Mutating a nanobody against a bacterial nucleotidyltransferase domain

The target is a bacterial polymerase beta nucleotidyltransferase domain-containing protein.

Target sequence: MTMTLSSEKLSRMAAYQERLQREKVDALAIRKGQALEEVQVLVGKFLLADSGITKIILFGSLARDDVSSLDSDIDLAVACSNEHFLALVAIAQDSPFKVDLVELSTADNRIKDAIAREGMVLYEK

Starting nanobody, numbered sequentially along the chain: QVQLQESGGGLVQPGGSLRLSCIASGRTSSIQAMGWFRQVPGKERTFVSGITWIGDRTYYVNSVKGRFTISRDRAKNTVYLQMNSLKPEDTAVYYCAASPKGEGDRYWGQGTQVTVSS

In silico complex, binder last:
């Protein structure tokens, strides 16, 4: 008994879709690793720029280990000196990644709740 | 090395609008971000809004989101803060700030008074 042309086409389409999904998963794993390396670079640069930093927290999809897009943000919260936030923004601008930076003392309750659920403390004085 | 001059402050009623401007001069080629801070007497200067010089990314403290809009004109080395729906708690001296690439340096203007009062 031979497979119909329609049935054979559906099988090839399923195999193609499975390969695309595996390639996406692999690319996302590489992207996540690169993002975590960049997070460490940013922490170092922030601490050099503002010795008054008391806390740096990773949150969002990278902290949840839930990276579903190649262009996902790095989400960081900082407790920095009052006048240094713009300088930290300037540092984040140089990143090859899209960095979303939040000042911890002025973060809204949604951000504070996300940090409480999933935040990864990268630095604490 | 970088000089900042603010303008556009004044007295306005609640619900009113003001537009602040800040012109940068001097060694401006390394500016990476510009923005606005504000200070109430007896309190520390706090971040209001910022914008990157390339990439056009904007930052706002939550209390001003949806009411304030930051923009810039790179050809004029100028940053703007459009302040709408002003509230009495927005009353402060507003300072322009600039941060050059890399090292965390910060430059400040002299400040412009914004007063929101009936």

All structures and binding outcomes here are computed predictions, and none has been measured.

Q: The nanobody's Gly50, in CDR2, only grazes the target's Leu86. True or false: with Gly50Asn, predicted binding falls below that of the starting design.

A: True, and by a lot. No reliable complex emerges, so the start remains the current lead. Glycine has no side chain, and there may be no room for one beside this leucine.

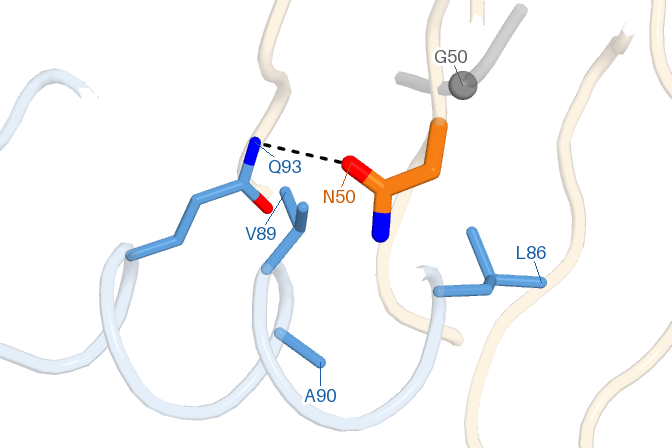
Gly50Asn near the target's Leu86, Val89, Ala90 and Gln93, with the old side chain gray, the new one orange and target residues blue. These views use one predicted model apiece and draw its polar contacts as dashes; the description keeps to bonds found in a majority of the models.

Q: In CDR2, Thr52 rests against the target's Gln93, and Gly55 brushes it. In CDR3, Ser99 contacts the target's Leu86 and Ala87, hydrogen bonding to the latter's backbone. Does combining Thr52Met, Gly55Asn and Ser99Asn raise, lower or preserve predicted binding?

A: It lowers it sharply. The nanobody finds no dependable placement, leaving no contacts to explain the result and no way to blame one mutation.

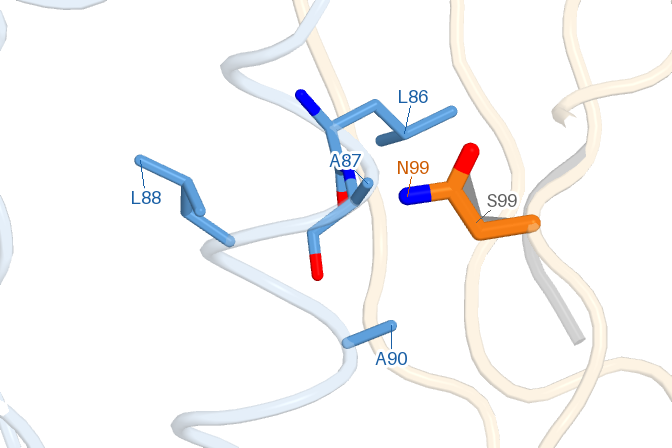
Ser99Asn overlaid on the earlier pose, near the target's Leu86, Ala87, Leu88 and Ala90.

Q: Gly55 skims the target's Gln93, while Arg106 in CDR3 forms a salt bridge with its Glu83, hydrogen bonds to His84 and leans on His84 and Ala87. Should I worry about Gly55Asn with Arg106Asn?

A: No, predicted binding improves, and this becomes the current lead. Asn55 makes a backbone hydrogen bond to the target's Gln93, and Asn106 bonds to the backbone of its Glu83. The nanobody's Lys101 leaves the target's Asp94. Short polar side chains may fit these spots better, though neither mutation can take sole credit.

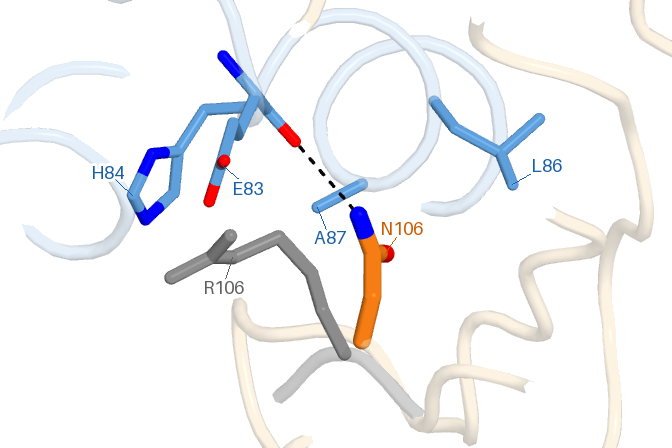
Arg106Asn beside the target's Glu83, His84, Leu86 and Ala87.

Q: In the current lead, Ser99 touches the target's Leu86 and hydrogen bonds to the backbone of Ala87. Is Ser99Asn alone a gain, a loss or neutral?

A: A predicted gain, and it is carried forward. Asn99 gives up the hydrogen bond but lies against both target residues, while the nanobody's Gln32 loses touch with the target's Ala90. A slightly larger side chain probably fills this space better. The same mutation was in an earlier design that fared badly, so its company matters.

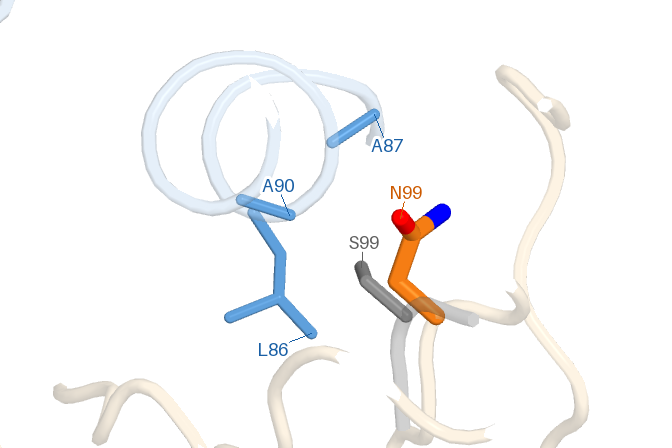
Ser99Asn beside the target's Leu86, Ala87 and Ala90.

Q: Met34 and Gly35 in CDR1, like Gly50, make only glancing contact with the target's Leu86. Do Met34Ile, Gly35Met and Gly50Phe together sacrifice predicted binding strength?

A: Yes, a great deal, and no convincing complex forms. The two glycines may leave a hollow for the target's leucine that large side chains would fill. That fits Gly50Asn too, although these three mutations cannot be separated.

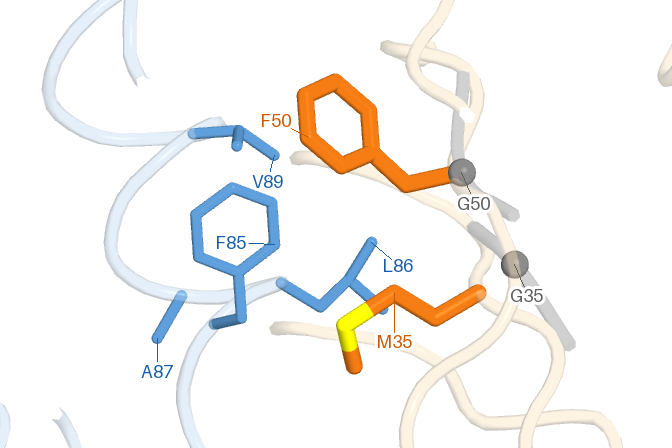
Gly50Phe and Gly35Met overlaid on the earlier pose, near the target's Phe85, Leu86, Ala87 and Val89.

Q: Gln32 in CDR1 makes a backbone hydrogen bond to the target's Gln93, and Gly104 in CDR3 makes one to its His84. If the nanobody carried Gln32Phe and Gly104Ile, would predicted binding get stronger?

A: No, it stays about the same, so the current lead stands. Phe32 keeps the backbone bond, and Ile104 settles against the target's Asp50, His84 and Ala87. The nanobody's Tyr59 gains a hydrogen bond to the backbone of the target's Val99, but its Glu44, Asn55 and Asp105 lose theirs. Gains and losses may simply cancel.

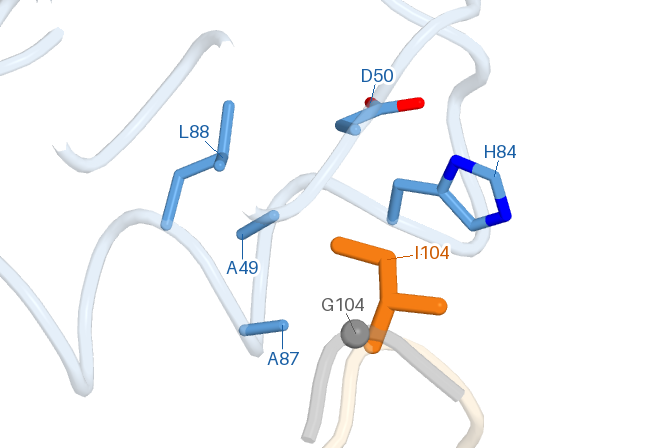
Gly104Ile near the target's Ala49, Asp50, His84, Ala87 and Leu88.

Q: Ala33 in CDR1 touches the target's Leu86 and Ala90, Thr52 touches its Val89 and Gln93, and Gly104 has its backbone bond to His84. True or false: Ala33Ile, Thr52Met and Gly104Ile together weaken predicted binding.

A: False, the modelled binding is better, and all three enter the current lead. On the target, Ile33 covers Leu86, Val89 and Ala90, Met52 meets Ala90 and Gln93, and Ile104 meets Asp50 and His84. The nanobody's Phe47 also picks up the target's Leu86 and Val89, while its Gln32 and Ile54 lose backbone bonds to Gln93. Larger nonpolar side chains plausibly bury more of this greasy helix face, but the credit belongs to the set.

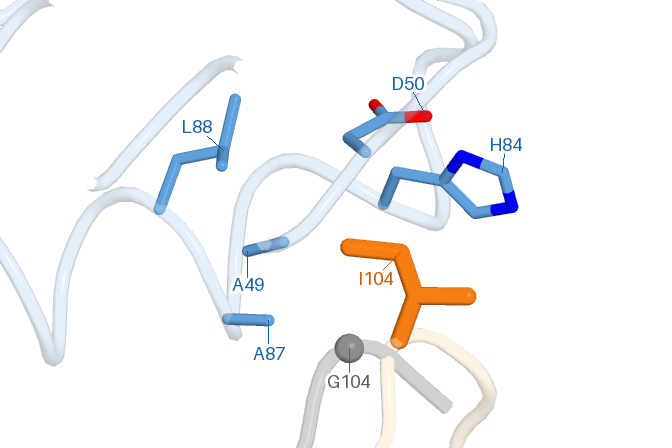
Gly104Ile with the target's Ala49, Asp50, His84, Ala87 and Leu88.

Q: Met52 lies against the target's Ala90 and Gln93, and Asn99 against its Leu86 and Ala87. Does Met52Leu with Asn99Tyr raise, lower or preserve predicted binding?

A: It lowers it drastically, with no trustworthy binding arrangement. A tyrosine ring may be too big for a space that suits asparagine, though the branched leucine could also contribute.

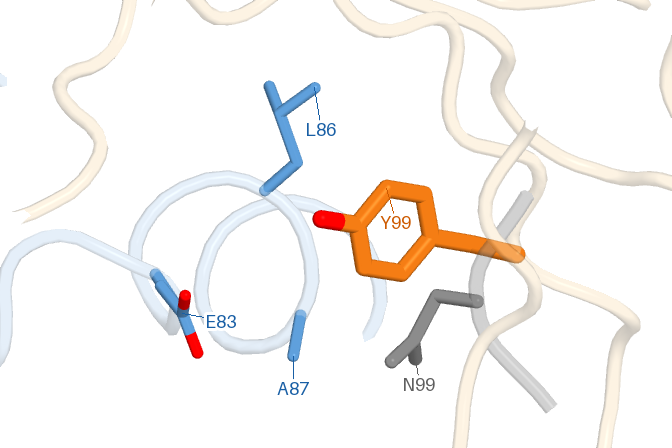
Asn99Tyr near the target's Glu83, Leu86 and Ala87.

Q: Ala97, at the base of CDR3, hardly reaches the target's Leu86. Is Ala97Ile cause for concern?

A: Yes, binding is predicted to worsen. Ile97 does press against that leucine, and the nanobody's Phe37 and Arg45 gain contacts with the target's Asn82. The added contacts do not explain the decline, though crowding around the leucine is one possibility.

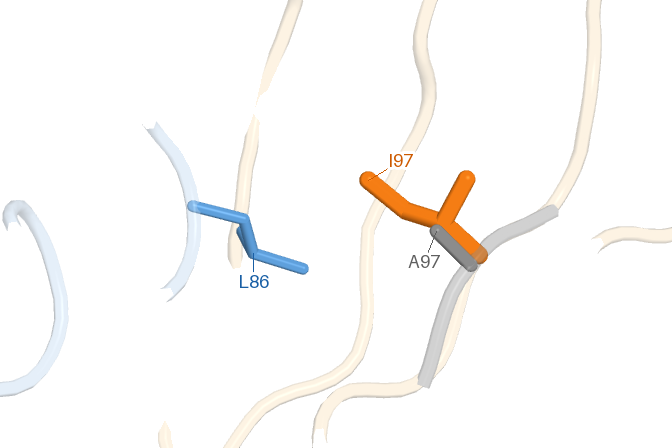
Ala97Ile beside the target's Leu86.

Q: Gly35 grazes the target's Leu86, and Asn106 bonds to the backbone of its Glu83. Tyr59 in CDR2 rests on the target's Val89 and Gln93 and hydrogen bonds to Asp100 and the backbone of Leu101. How would you label Gly35Asp, Tyr59Trp and Asn106Lys together: gain, loss or neutral?

A: A large predicted loss, with the nanobody sitting differently. Asp35 and Lys106 hold no stable target contact, while Trp59 lands on the target's Asn82, Phe85, Leu86, Glu103 and Thr106. Burying a charge beside a leucine is costly, so Asp35 is a reasonable suspect, but it is not tested alone.

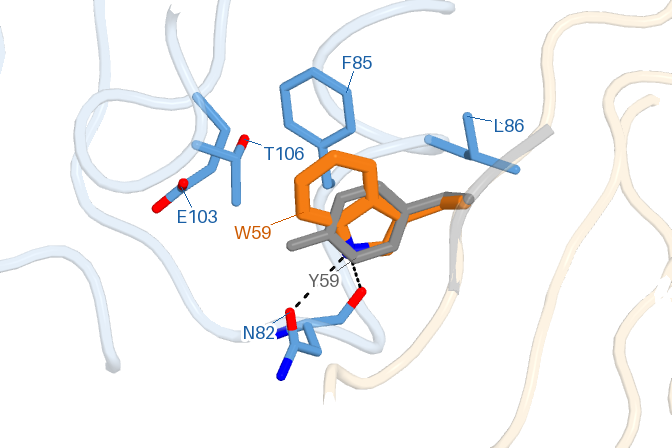
Tyr59Trp with the old nanobody overlaid on the new pose, near the target's Asn82, Phe85, Leu86, Glu103 and Thr106.

Q: Tyr59 spans the target's Val89, Gln93, Asp100 and Leu101, Asn99 touches its Leu86 and Ala87, and Ile104 its Asp50 and His84. Do Tyr59Trp, Asn99Tyr and Ile104Tyr cost predicted binding strength?

A: Yes, heavily, and the complex cannot be modelled with confidence. All three add bulk, which may overfill the interface. Trp59 and Tyr99 have each appeared in another poor design, always alongside other mutations.

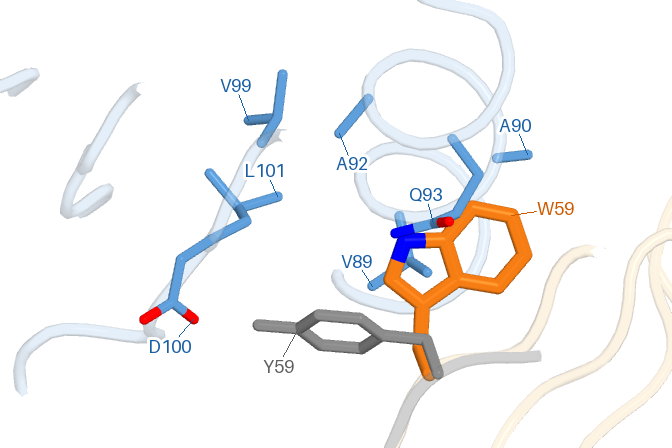
Tyr59Trp overlaid on the earlier pose, near the target's Val89, Gln93, Asp100 and Leu101.

Q: Arg57 in CDR2 hydrogen bonds to the backbone of the target's Gln93 and Ser95. Tyr59 reaches from its Val89 to Leu101, and Ile104 touches Asp50 and His84. Would Arg57Gln, Tyr59Asn and Ile104Val strengthen predicted binding?

A: No, it is about level, and the current lead stays. Gln57 just brushes the target's Gln93, Asn59 keeps only Val89, and Val104 retains both partners. The lost hydrogen bonds apparently add little, perhaps because water can replace them.

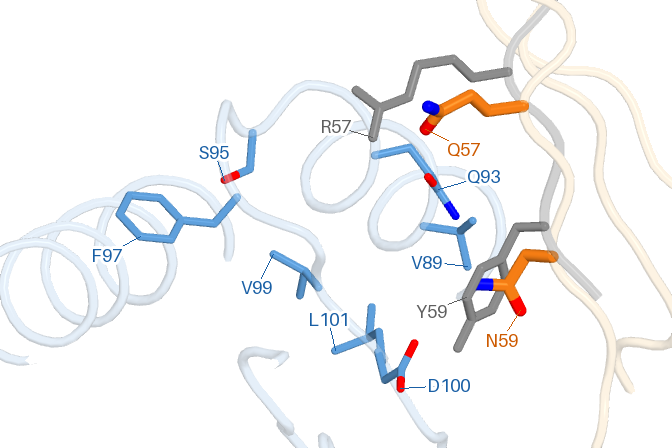
Tyr59Asn and Arg57Gln near the target's Val89, Gln93, Ser95, Asp100 and Leu101.

Q: Tyr59 has its packing and its hydrogen bonds to the target's Asp100 and Leu101, and Asp105 in CDR3 bonds to the target's His84. True or false: Tyr59Gly with Asp105Ala reduces predicted binding.

A: False, it is expected to bind about as well, and the current lead is kept. Gly59 only skims the target's Gln93, and Ala105 makes no lasting contact. The nanobody's Arg57 and Thr58 gain contacts with Gln93, which may compensate.

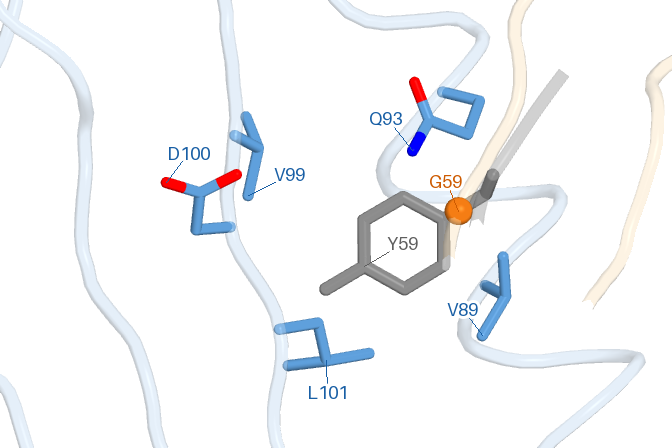
Tyr59Gly near the target's Val89, Gln93, Val99, Asp100 and Leu101.

Q: Ile33 covers the target's Leu86, Val89 and Ala90, Asn99 touches its Leu86 and Ala87, and Asn106 bonds to the Glu83 backbone. Do Ile33Val, Asn99Phe and Asn106Leu raise, lower or preserve predicted binding?

A: They lower it greatly, leaving no credible docked structure. An aromatic ring at nanobody position 99 again accompanies a steep drop, suggesting limited room. Trimming Ile33 or removing Asn106's polar group could matter too.

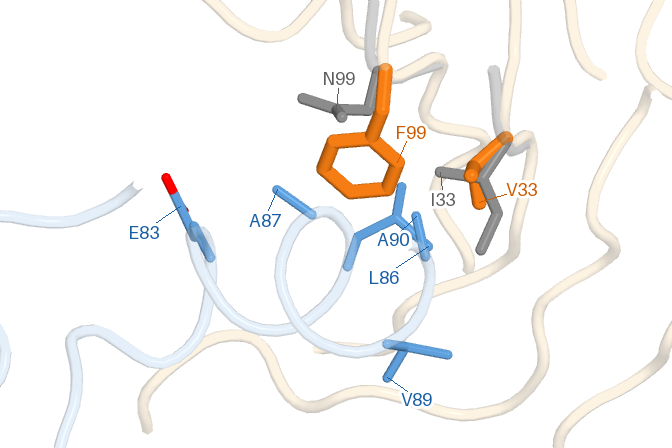
Ile33Val and Asn99Phe overlaid on the earlier pose, near the target's Glu83, Leu86, Ala87, Val89 and Ala90.

Q: Ile104 sits against the target's Asp50 and His84. Should Ile104Leu worry me?

A: No, predicted binding is essentially unchanged, and the current lead keeps isoleucine. Leu104 touches the same two residues, so the exact branching seems unimportant here.

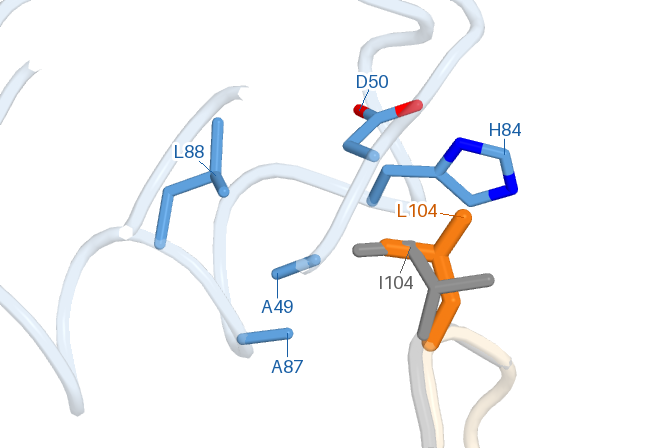
Ile104Leu near the target's Ala49, Asp50, His84, Ala87 and Leu88.

The best design overall carries Ala33Ile, Thr52Met, Gly55Asn, Ser99Asn, Gly104Ile and Arg106Asn. It is predicted to bind far better than the start, with a confidently modelled interface.

Final nanobody: QVQLQESGGGLVQPGGSLRLSCIASGRTSSIQIMGWFRQVPGKERTFVSGIMWINDRTYYVNSVKGRFTISRDRAKNTVYLQMNSLKPEDTAVYYCAANPKGEIDNYWGQGTQVTVSS

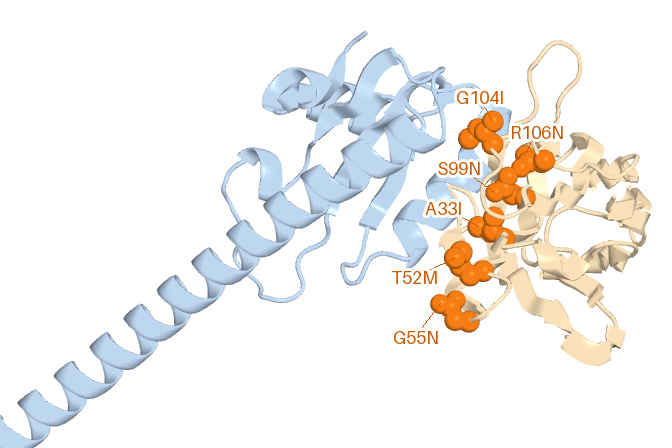
The whole final complex, with the target pale blue, the nanobody pale orange and side chains that differ from the start as orange spheres.

The predictions favor a close fit along the target's helical stretch from Asn82 to Gln93. Its Phe85, Leu86, Val89 and Ala90 suit nonpolar partners, supplied by the nanobody's Ile33, Met52 and framework Phe37 and Phe47. Asparagine is favored over serine at nanobody position 99, against the target's Leu86 and Ala87. The target's Glu83 takes a salt bridge from Arg45, a backbone hydrogen bond from Asn106 and packing from Trp108, while its Asp50 and His84 accept isoleucine, leucine or valine at position 104.

The nanobody's hydrogen bonds from positions 57, 59 and 105 look dispensable. The predictions favor keeping its Gly35, Gly50 and Ala97 small around the target's Leu86. They also argue against aromatic rings at position 99 and tryptophan at 59, although those appear only in combination with other mutations.